# Redesigning an antibody Fv against a ribonuclease P protein

The target is the protein component of ribonuclease P from Phycisphaerae, part of the enzyme that trims precursor tRNA.

Target sequence: MLFSRKARLTSKDDFARMFSEGTRKKSGPLLVYRRENELDRARLGLSVPKRVGNAVVRNLIKRRCREAFRALQHDLPGLDIMVTVRFHSPLPMESYKKLIVDGISK

Starting antibody Fv: VH: EVQLVESGGGLVQPKGSLKLSCAASGFTSNKPYMNWVRQAPGKGLEWVARIIILLKKIVTYYADSVKDRFTISRDDSQSMLYLQMNNLKTEDTAMYYCVRGRTAYWGQGTSVTVSS VL: DIQMTQSPASLSASVGETVTITCRASGNIGSDVAWFQQKQGKSPQLLVYNAKNLADGVPSRFSGSGSGTQYSLKINSLQPEDFGSYYCQHSDYNGWTFGGGTKLEIK

Here is the predicted structure of the unmutated complex.
Amino acid sequence: MLFSRKARLTSKDDFARMFSEGTRKKSGPLLVYRRENELDRARLGLSVPKRVGNAVVRNLIKRRCREAFRALQHDLPGLDIMVTVRFHSPLPMESYKKLIVDGISK
Amino acid sequence: EVQLVESGGGLVQPKGSLKLSCAASGFTSNKPYMNWVRQAPGKGLEWVARIIILLKKIVTYYADSVKDRFTISRDDSQSMLYLQMNNLKTEDTAMYYCVRGRTAYWGQGTSVTVSS
Amino acid sequence: DIQMTQSPASLSASVGETVTITCRASGNIGSDVAWFQQKQGKSPQLLVYNAKNLADGVPSRFSGSGSGTQYSLKINSLQPEDFGSYYCQHSDYNGWTFGGGTKLEIK
């Protein structure tokens, strides 16, 4: 399964480029950045800062966002997606899926 | 080996119609960005149209010069990209290239001549 | 929309020389710039993407640079196979814009 490791934004340069040059949209508690890439696959990066909650809460949010992305990825073009998360009570995976879809829509 | 092969070009009179095809093979992903780019004889490159499938929705964009006359479409089950060209003008005379991904893969082109 | 002004339109140079081709964008486009080479009778081929990243298989004598609104393609130590046309390109989600091209000819 190539998408698990190759489906991640991995470098400081990739994250910096997303912050500076990505199209940004607020979607509920998410701030979603997107940018076309030169790959034939979508990638996801997550930023869940410590202000969002303790490690248990943050890891839950990360896991559910990754599950949401996995459900979407085969319907995505070569698109880099970065999700930064603001304080909120953790949501079901299906809610994060809807929020990510909204965040990458124009 | 990855390949893009355009076809369907030819000679057509002004106000006529023509449909171009692009067959893709050897790619490992089914959902790339797809584009048409054209080049008039002796001139530079001009982007024509792009098509994206995003979450099972088709999203299309066109250059102003072809908007409302050209329609880009795709059939991912057949790995095909199409360009329907209606109400053709002499200024549409060009080599037409199929381009897959952001800029990485180009076909060989198919020639369109619009002449009386 | 963004316009790309490429210069020079034509350039004569000898094998072994170094040349620079420039593009100016009508607004800040960050790293969304690519450079293409087109040999006569052939399809364009990608040289540089993201302003400065060499595409696979492109010789290191090619380099891209620039930021903001000013971008350059440099070709060190020209080889016979480098003569042809060069295009800069800006990519946006809803479309592309090409520069007018530079024809690089043997002096």
């Amino acid at each position: 399964m190539l998408f698990s490791r190759k489906a991640r934004l991995t470098s400081k340069d990739d994250f910096a480029r997303m912050f500076s040059e990505g199209t940004r949209k607020k979607s509920g508690p998410l701030l979603v950045y997107r940018r076309e890439n030169e790959l034939d696959r979508a990638r996801l990066g997550l930023s869940v800062p410590k202000r969002v909650g303790n490690a248990v809460v943050r890891n839950l949010i990360k896991r559910r966002c990754r599950e949401a992305f996995r459900a979407l990825q085969h319907d995505l073009p070569g698109l880099d997606i970065m999700v930064t998360v603001r304080f909120h009570s953790p949501l079901p995976m299906e809610s994060y899926k809807k929020l990510i879809v909204d965040g990458i829509s124009k | 080996e990855v390949q893009l092969v355009e076809s369907g070009g030819g000679l057509v009179q002004p106000k006529g119609s023509l449909k171009l095809s692009c067959a893709a093979s050897g790619f490992t992903s089914n959902k790339p960005y797809m584009n048409w780019v054209r080049q008039a004889p002796g001139k530079g490159l001009e982007w024509v149209a792009r098509i994206i499938i995003l979450l099972k929705k088709i999203v299309t964009y066109y250059a102003d010069s072809v908007k409302d006359r050209f329609t880009i479409s795709r059939d991912d089950s057949q790995s095909m990209l199409y360009l329907q060209m209606n109400n053709l003008k002499t200024e549409d005379t060009a080599m037409y290239y199929c381009v897959r991904g952001r800029t990485a893969y180009w076909g060989q082109g198919t020639s369109v001549t619009v002449s009386s | 929309d963004i316009q790309m002004t490429q210069s020079p339109a034509s350039l004569s140079a000898s094998v072994g020389e170094t040349v620079t081709i420039t593009c100016r964008a009508s607004g800040n486009i960050g790293s969304d710039v690519a450079w293409f080479q087109q040999k006569q009778g052939k399809s364009p081929q990608l040289l540089v993407y993201n302003a400065k990243n060499l595409a696979d298989g492109v010789p290191s004598r090619f380099s891209g640079s620039g930021s903001g609104t000013q971008y350059s393609l440099k070709i060190n130590s020209l080889q016979p196979e480098d003569f042809g046309s060069y295009y800069c390109q800006h990519s946006d989600y809803n479309g592309w814009t090409f520069g007018g091209g530079t024809k690089l000819e043997i002096k």

The site on the target includes a strand and loop running from R34 to D40, a neighbouring stretch from L72 to L79, and the helical residues D13, R17, E21, V101 and I104. Binder residues are marked HC (heavy chain) or LC (light chain) and numbered sequentially along each chain.

Each verdict rests on a predicted interface, so structures and outcomes alike are computed, not measured. Every variant is compared with the parent sequence, the best design so far. The first parent has no reliably predicted position on the target.

## HC R100H and LC Y93E

Combining HC R100H in CDR-H3 with LC Y93E in CDR-L3 is predicted to be harmful. Both changes make the binder's net charge more negative, and the second removes an aromatic ring. Neither parent nor variant is placed with confidence, so contacts cannot explain the result.

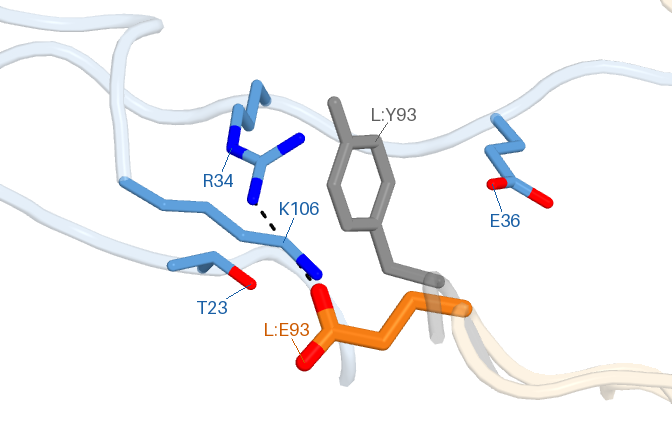
LC Y93E is shown with target T23, R34, E36 and K106, with the old side chain gray, the new one orange and target residues blue. The close-ups each come from a single predicted structure, whose polar contacts are dashed; the description keeps to bonds found in a majority of the models.

## HC S29N and HC Y33N

The variant with HC S29N and HC Y33N, both in CDR-H1, underperforms in silico. Amides replace a small hydroxyl side chain and a broad aromatic one. The binding mode remains uncertain, and neither change can be blamed separately.

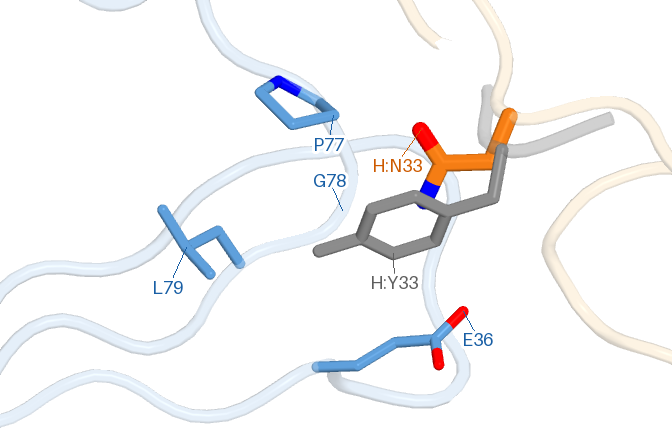
HC Y33N is shown with target E36, P77, G78 and L79.

## LC G30K

LC G30K, in CDR-L1, is expected to hurt. Replacing glycine with lysine restricts the backbone and adds a long, charged side chain. Either could matter, but there is no dependable complex to inspect.

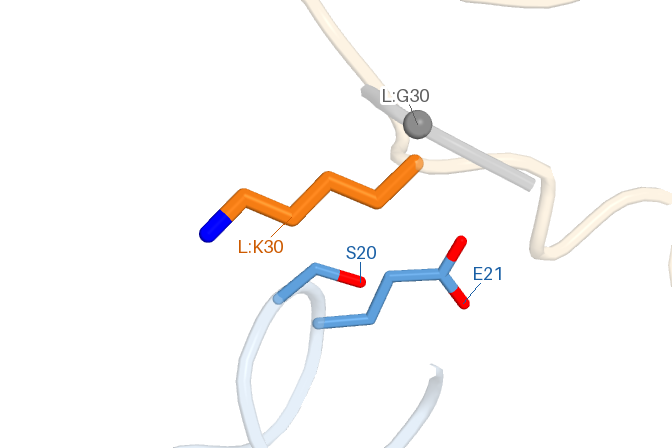
LC G30K is shown with target S20 and E21.

## HC R100L

On its own, HC R100L is predicted to be damaging. Leucine makes this CDR-H3 position hydrophobic and removes its charge. Both variants lacking the arginine fall behind, which suggests it is useful, although neither model reliably identifies a partner for it.

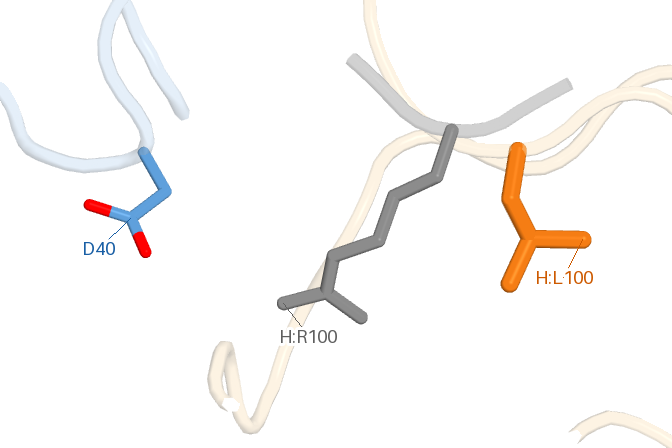
HC R100L is shown with target D40.

## HC L54H and LC Y49W

Together, HC L54H in CDR-H2 and LC Y49W in the framework underperform in silico. One puts a polar ring in place of an aliphatic side chain, and the other enlarges an aromatic residue. With the complex still unresolved, the cause is unclear, and the starting design remains the parent sequence.

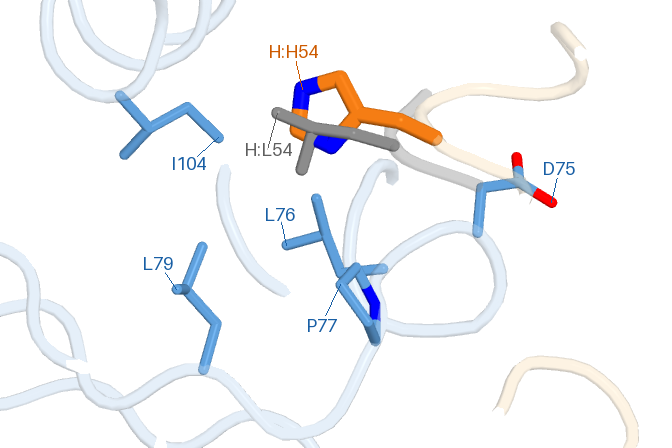
HC L54H is shown with target D75, L76, P77, L79 and I104.

## LC Y93H

LC Y93H, in CDR-L3, is predicted to be helpful and is carried forward. The Fv now takes up a well-defined position, in which the smaller histidine ring only grazes target E36. So faint a contact does not explain the gain, and removing the tyrosine may matter as much as adding histidine.

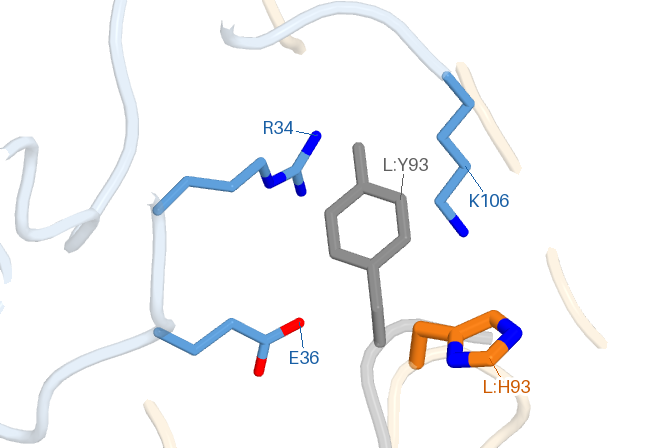
LC Y93H is shown with target R34, E36 and K106.

## HC L55Y

The CDR-H2 change HC L55Y is predicted to be severely damaging. In the parent sequence, leucine nestles against target L76, V101 and I104, while its backbone hydrogen-bonds to that of target D75. With tyrosine, the Fv can no longer be placed reliably. This hydrophobic patch probably cannot accommodate a larger, rigid ring with a polar tip.

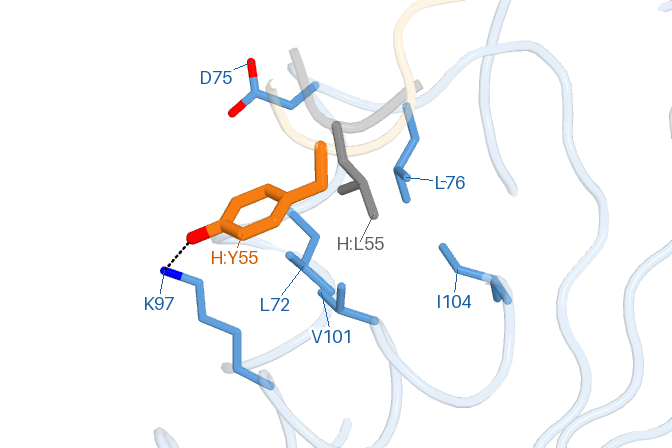
HC L55Y is shown with target L72, D75, L76, V101 and I104.

## HC L54I

The variant carrying HC L54I outperforms its parent in silico and becomes the parent sequence. Leucine and isoleucine both rest against target P77, so no new partner accounts for the improvement. Isoleucine branches closer to the backbone, which may improve the fit or steady CDR-H2.

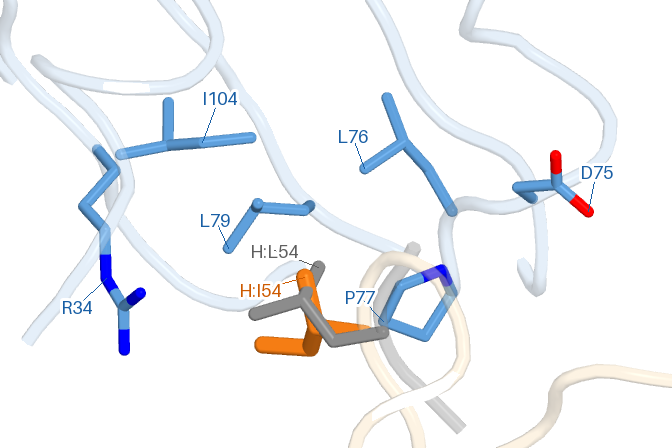
HC L54I is shown with target D75, L76, P77, L79 and I104.

## HC Y33T

HC Y33T is expected to hurt. The tyrosine lies across target E36, P77 and G78 and hydrogen-bonds to the G78 backbone, whereas threonine offers only a hydrogen bond to E36.

Elsewhere, HC K31 gains a salt bridge to target D75, HC R102 loses contact with target N37, and HC T103 trades its backbone hydrogen bond to target E38 for packing. The new contacts apparently cannot replace a ring that spans two segments of the target.

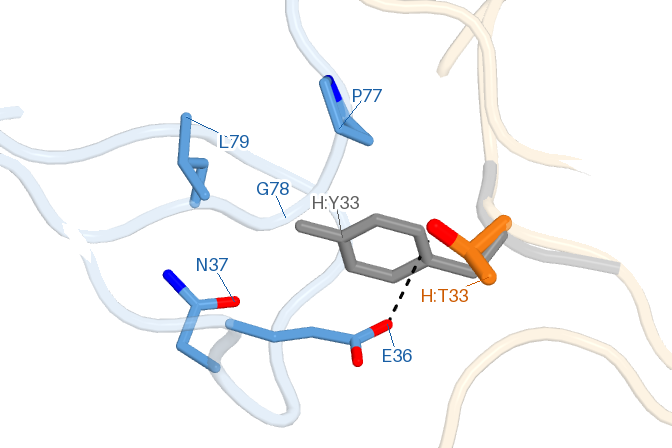
HC Y33T is shown with target E36, N37, P77, G78 and L79.

## LC G30K and LC H93D

With LC G30K and LC H93D, the design underperforms by a wide margin in silico. Locally, the contacts look attractive. The lysine packs against target E21, which glycine hardly reaches, and the aspartate forms a salt bridge with target R34 and touches target K106. LC S91 also gains a hydrogen bond to target E36.

However, HC Y33 loses its hydrogen bond to target G78, HC L55 leaves target I104, and HC R102 leaves target N37. The light chain's gains seem to come at the expense of more valuable heavy-chain contacts.

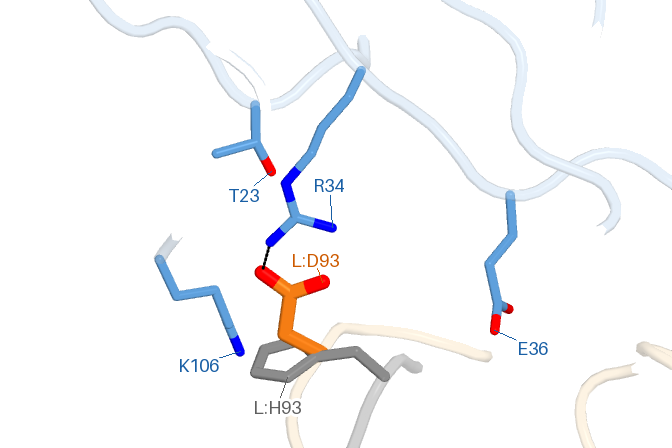
LC H93D is shown with target T23, R34, E36 and K106.

## HC P32D and LC K52N

Pairing HC P32D in CDR-H1 with LC K52N in CDR-L2 is predicted to be very harmful. In the parent, the proline brushes target D40 and the lysine forms a salt bridge with target D13. The variant has no trustworthy binding mode. Aspartate could repel D40 or loosen the loop, and neutral asparagine cannot keep the salt bridge, but these effects cannot be separated here.

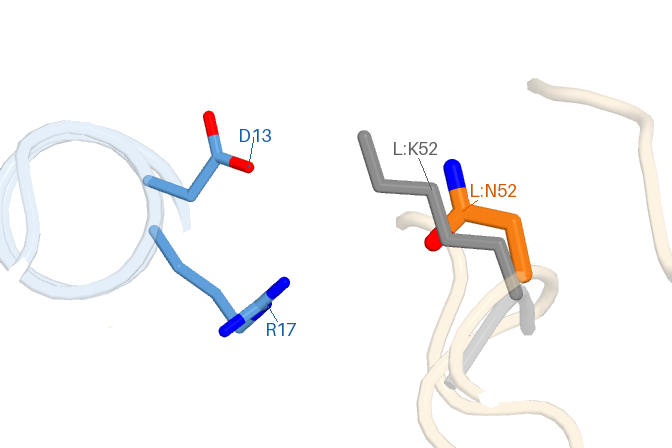
LC K52N is shown with target D13 and R17, with the variant laid onto the earlier design's pose.

## LC Y49R

The framework change LC Y49R is expected to hurt badly. Tyrosine packs against target E38, and with arginine the predicted complex becomes unreliable. Although a positive charge might seem a natural partner for glutamate, this position appears to depend on the shape of the tyrosine.

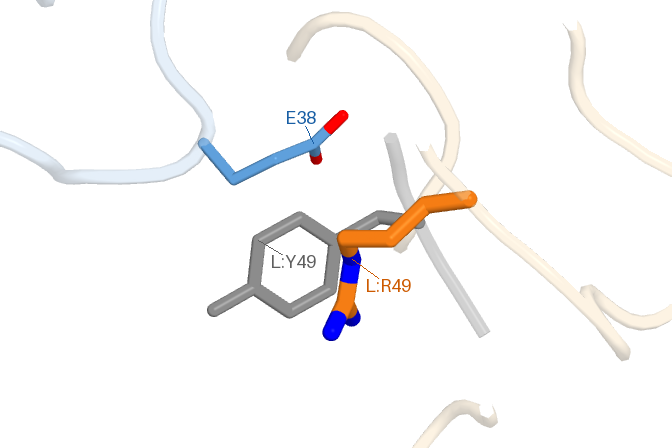
LC Y49R is shown with target E38.

## LC G30K in the current parent sequence

Made alone in the current parent, LC G30K is predicted to be strongly damaging. Lysine again makes fuller contact with target E21 than glycine does, but the neighbouring LC S31 loses its backbone hydrogen bond to that residue. Farther away, HC L55 loses target I104, and HC T103 loses its backbone hydrogen bond to target E38. Making room for lysine may shift the whole Fv.

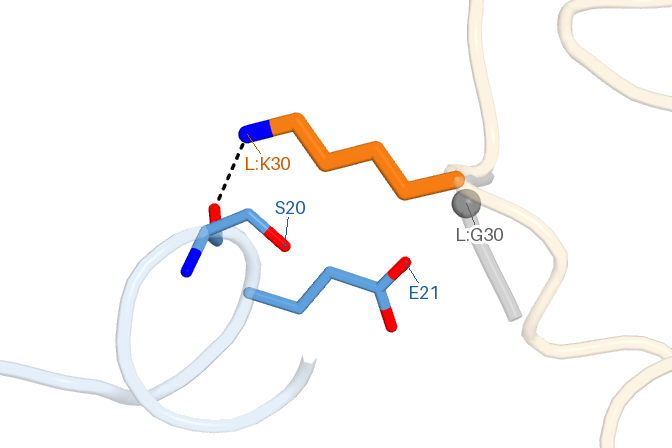
LC G30K is shown with target S20 and E21.

## HC A104K and LC G30K

HC A104K in CDR-H3, combined with LC G30K, is predicted to be advantageous, and both changes are kept. HC K104, like the alanine it replaces, only skims target E38, while LC K30 rests on target E21.

The larger differences lie elsewhere. HC I54 gains packing against target L76. HC R102 forms a salt bridge with target E36 and leaves both N37 and the like-charged R35. LC H93 reaches target K106, while HC R100 loses its salt bridge to target D40.

Because LC G30K alone is strongly unfavorable in the same parent, the rescue can be attributed to HC A104K. It probably acts indirectly, perhaps by rearranging CDR-H3.

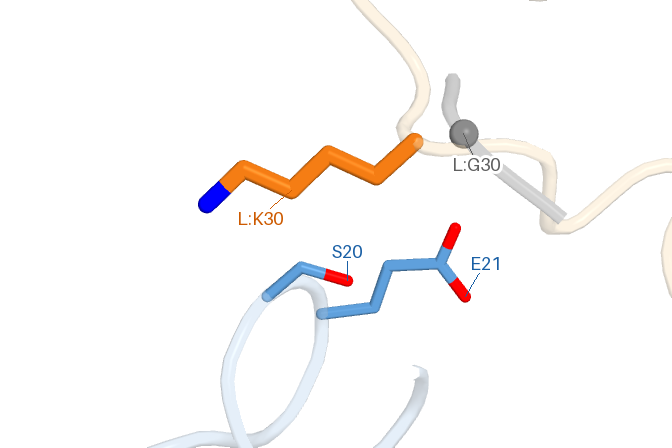
LC G30K is shown with target S20 and E21.

## HC I52Y and LC K30T

The variant with HC I52Y in CDR-H2 and LC K30T outperforms the parent sequence in silico and replaces it. The isoleucine lightly touches target E36 and P77, and the tyrosine grazes only P77. Threonine keeps the packing against target E21 with a much shorter side chain.

LC S31 gains a hydrogen bond to target R17 and a backbone hydrogen bond to E21, and LC D32 gains a salt bridge to target R35. Packing is lost between HC K31 and target D75, and between LC H93 and target K106. Threonine may let CDR-L1 settle more closely, although neither change is tested alone.

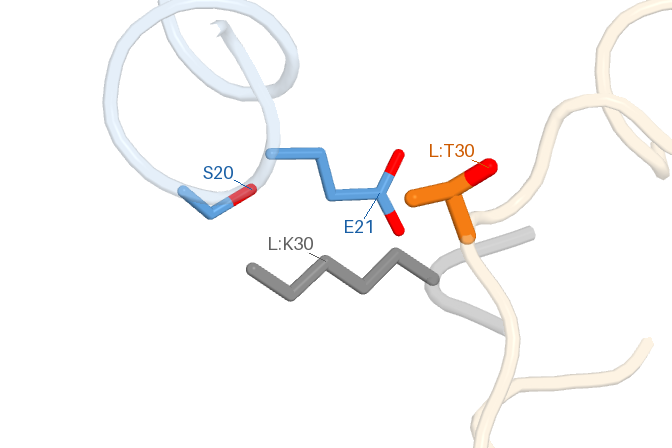
LC K30T is shown with target S20 and E21.

## HC R102P

In CDR-H3, HC R102P is predicted to be harmful and is not retained. Arginine lies against target E36 and E38, forms salt bridges with both, and hydrogen-bonds to the E36 backbone. Proline merely packs against target N37 and E38. It has neither a charge nor a hydrogen-bond donor, which likely makes it a poor match for this acidic stretch.

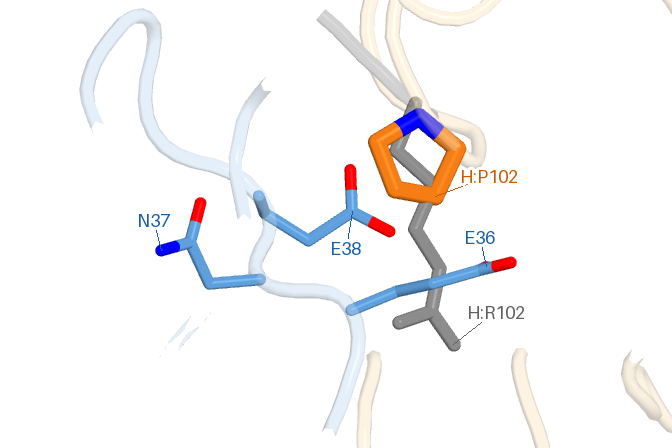
HC R102P is shown with target E36, N37 and E38.

## The resulting design and what the target favors

The best design carries HC I52Y, HC L54I, HC A104K, LC G30T and LC Y93H. It far outperforms the starting design in silico and has a confidently predicted interface.

Final sequence: VH: EVQLVESGGGLVQPKGSLKLSCAASGFTSNKPYMNWVRQAPGKGLEWVARIYIILKKIVTYYADSVKDRFTISRDDSQSMLYLQMNNLKTEDTAMYYCVRGRTKYWGQGTSVTVSS VL: DIQMTQSPASLSASVGETVTITCRASGNITSDVAWFQQKQGKSPQLLVYNAKNLADGVPSRFSGSGSGTQYSLKINSLQPEDFGSYYCQHSDHNGWTFGGGTKLEIK

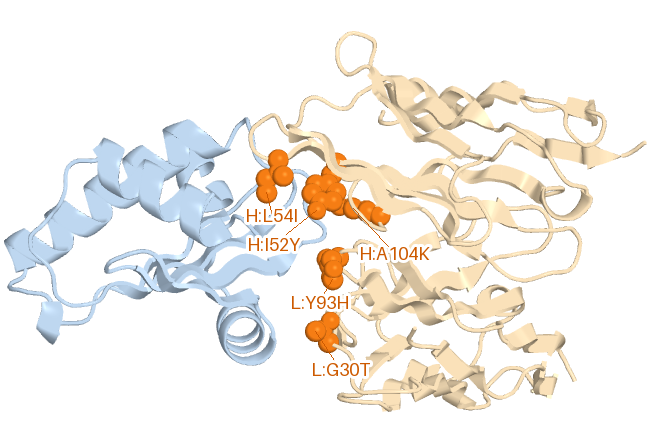
The whole final complex is shown with the target pale blue, the binder pale orange and the side chains that differ from the start as orange spheres.

The predictions favor a binder that covers the target's hydrophobic patch with aliphatic side chains. HC L55 meets target L76, V101 and I104, and HC I54 meets L76 and P77. Beside them, the ring and hydroxyl of HC Y33 suit the surface formed by target E36, P77 and G78.

At target E36 and E38, the models favor positive charges and hydrogen-bonding groups, supplied by HC R50, R102 and T103, with LC Y49 providing aromatic packing. The light chain extends the interface through compact polar residues, LC T30 and S31, near target R17 and E21. It also pairs LC D32 with target R35 and LC K52 with target D13. LC H93 and HC K104 are favored despite making little direct contact.

The predictions argue against a bulky ring at HC 55, a small residue at HC 33, proline at HC 102, arginine at LC 49, and lysine at LC 30 without HC K104. A new local contact is expected to help only if the rest of the interface holds up around it.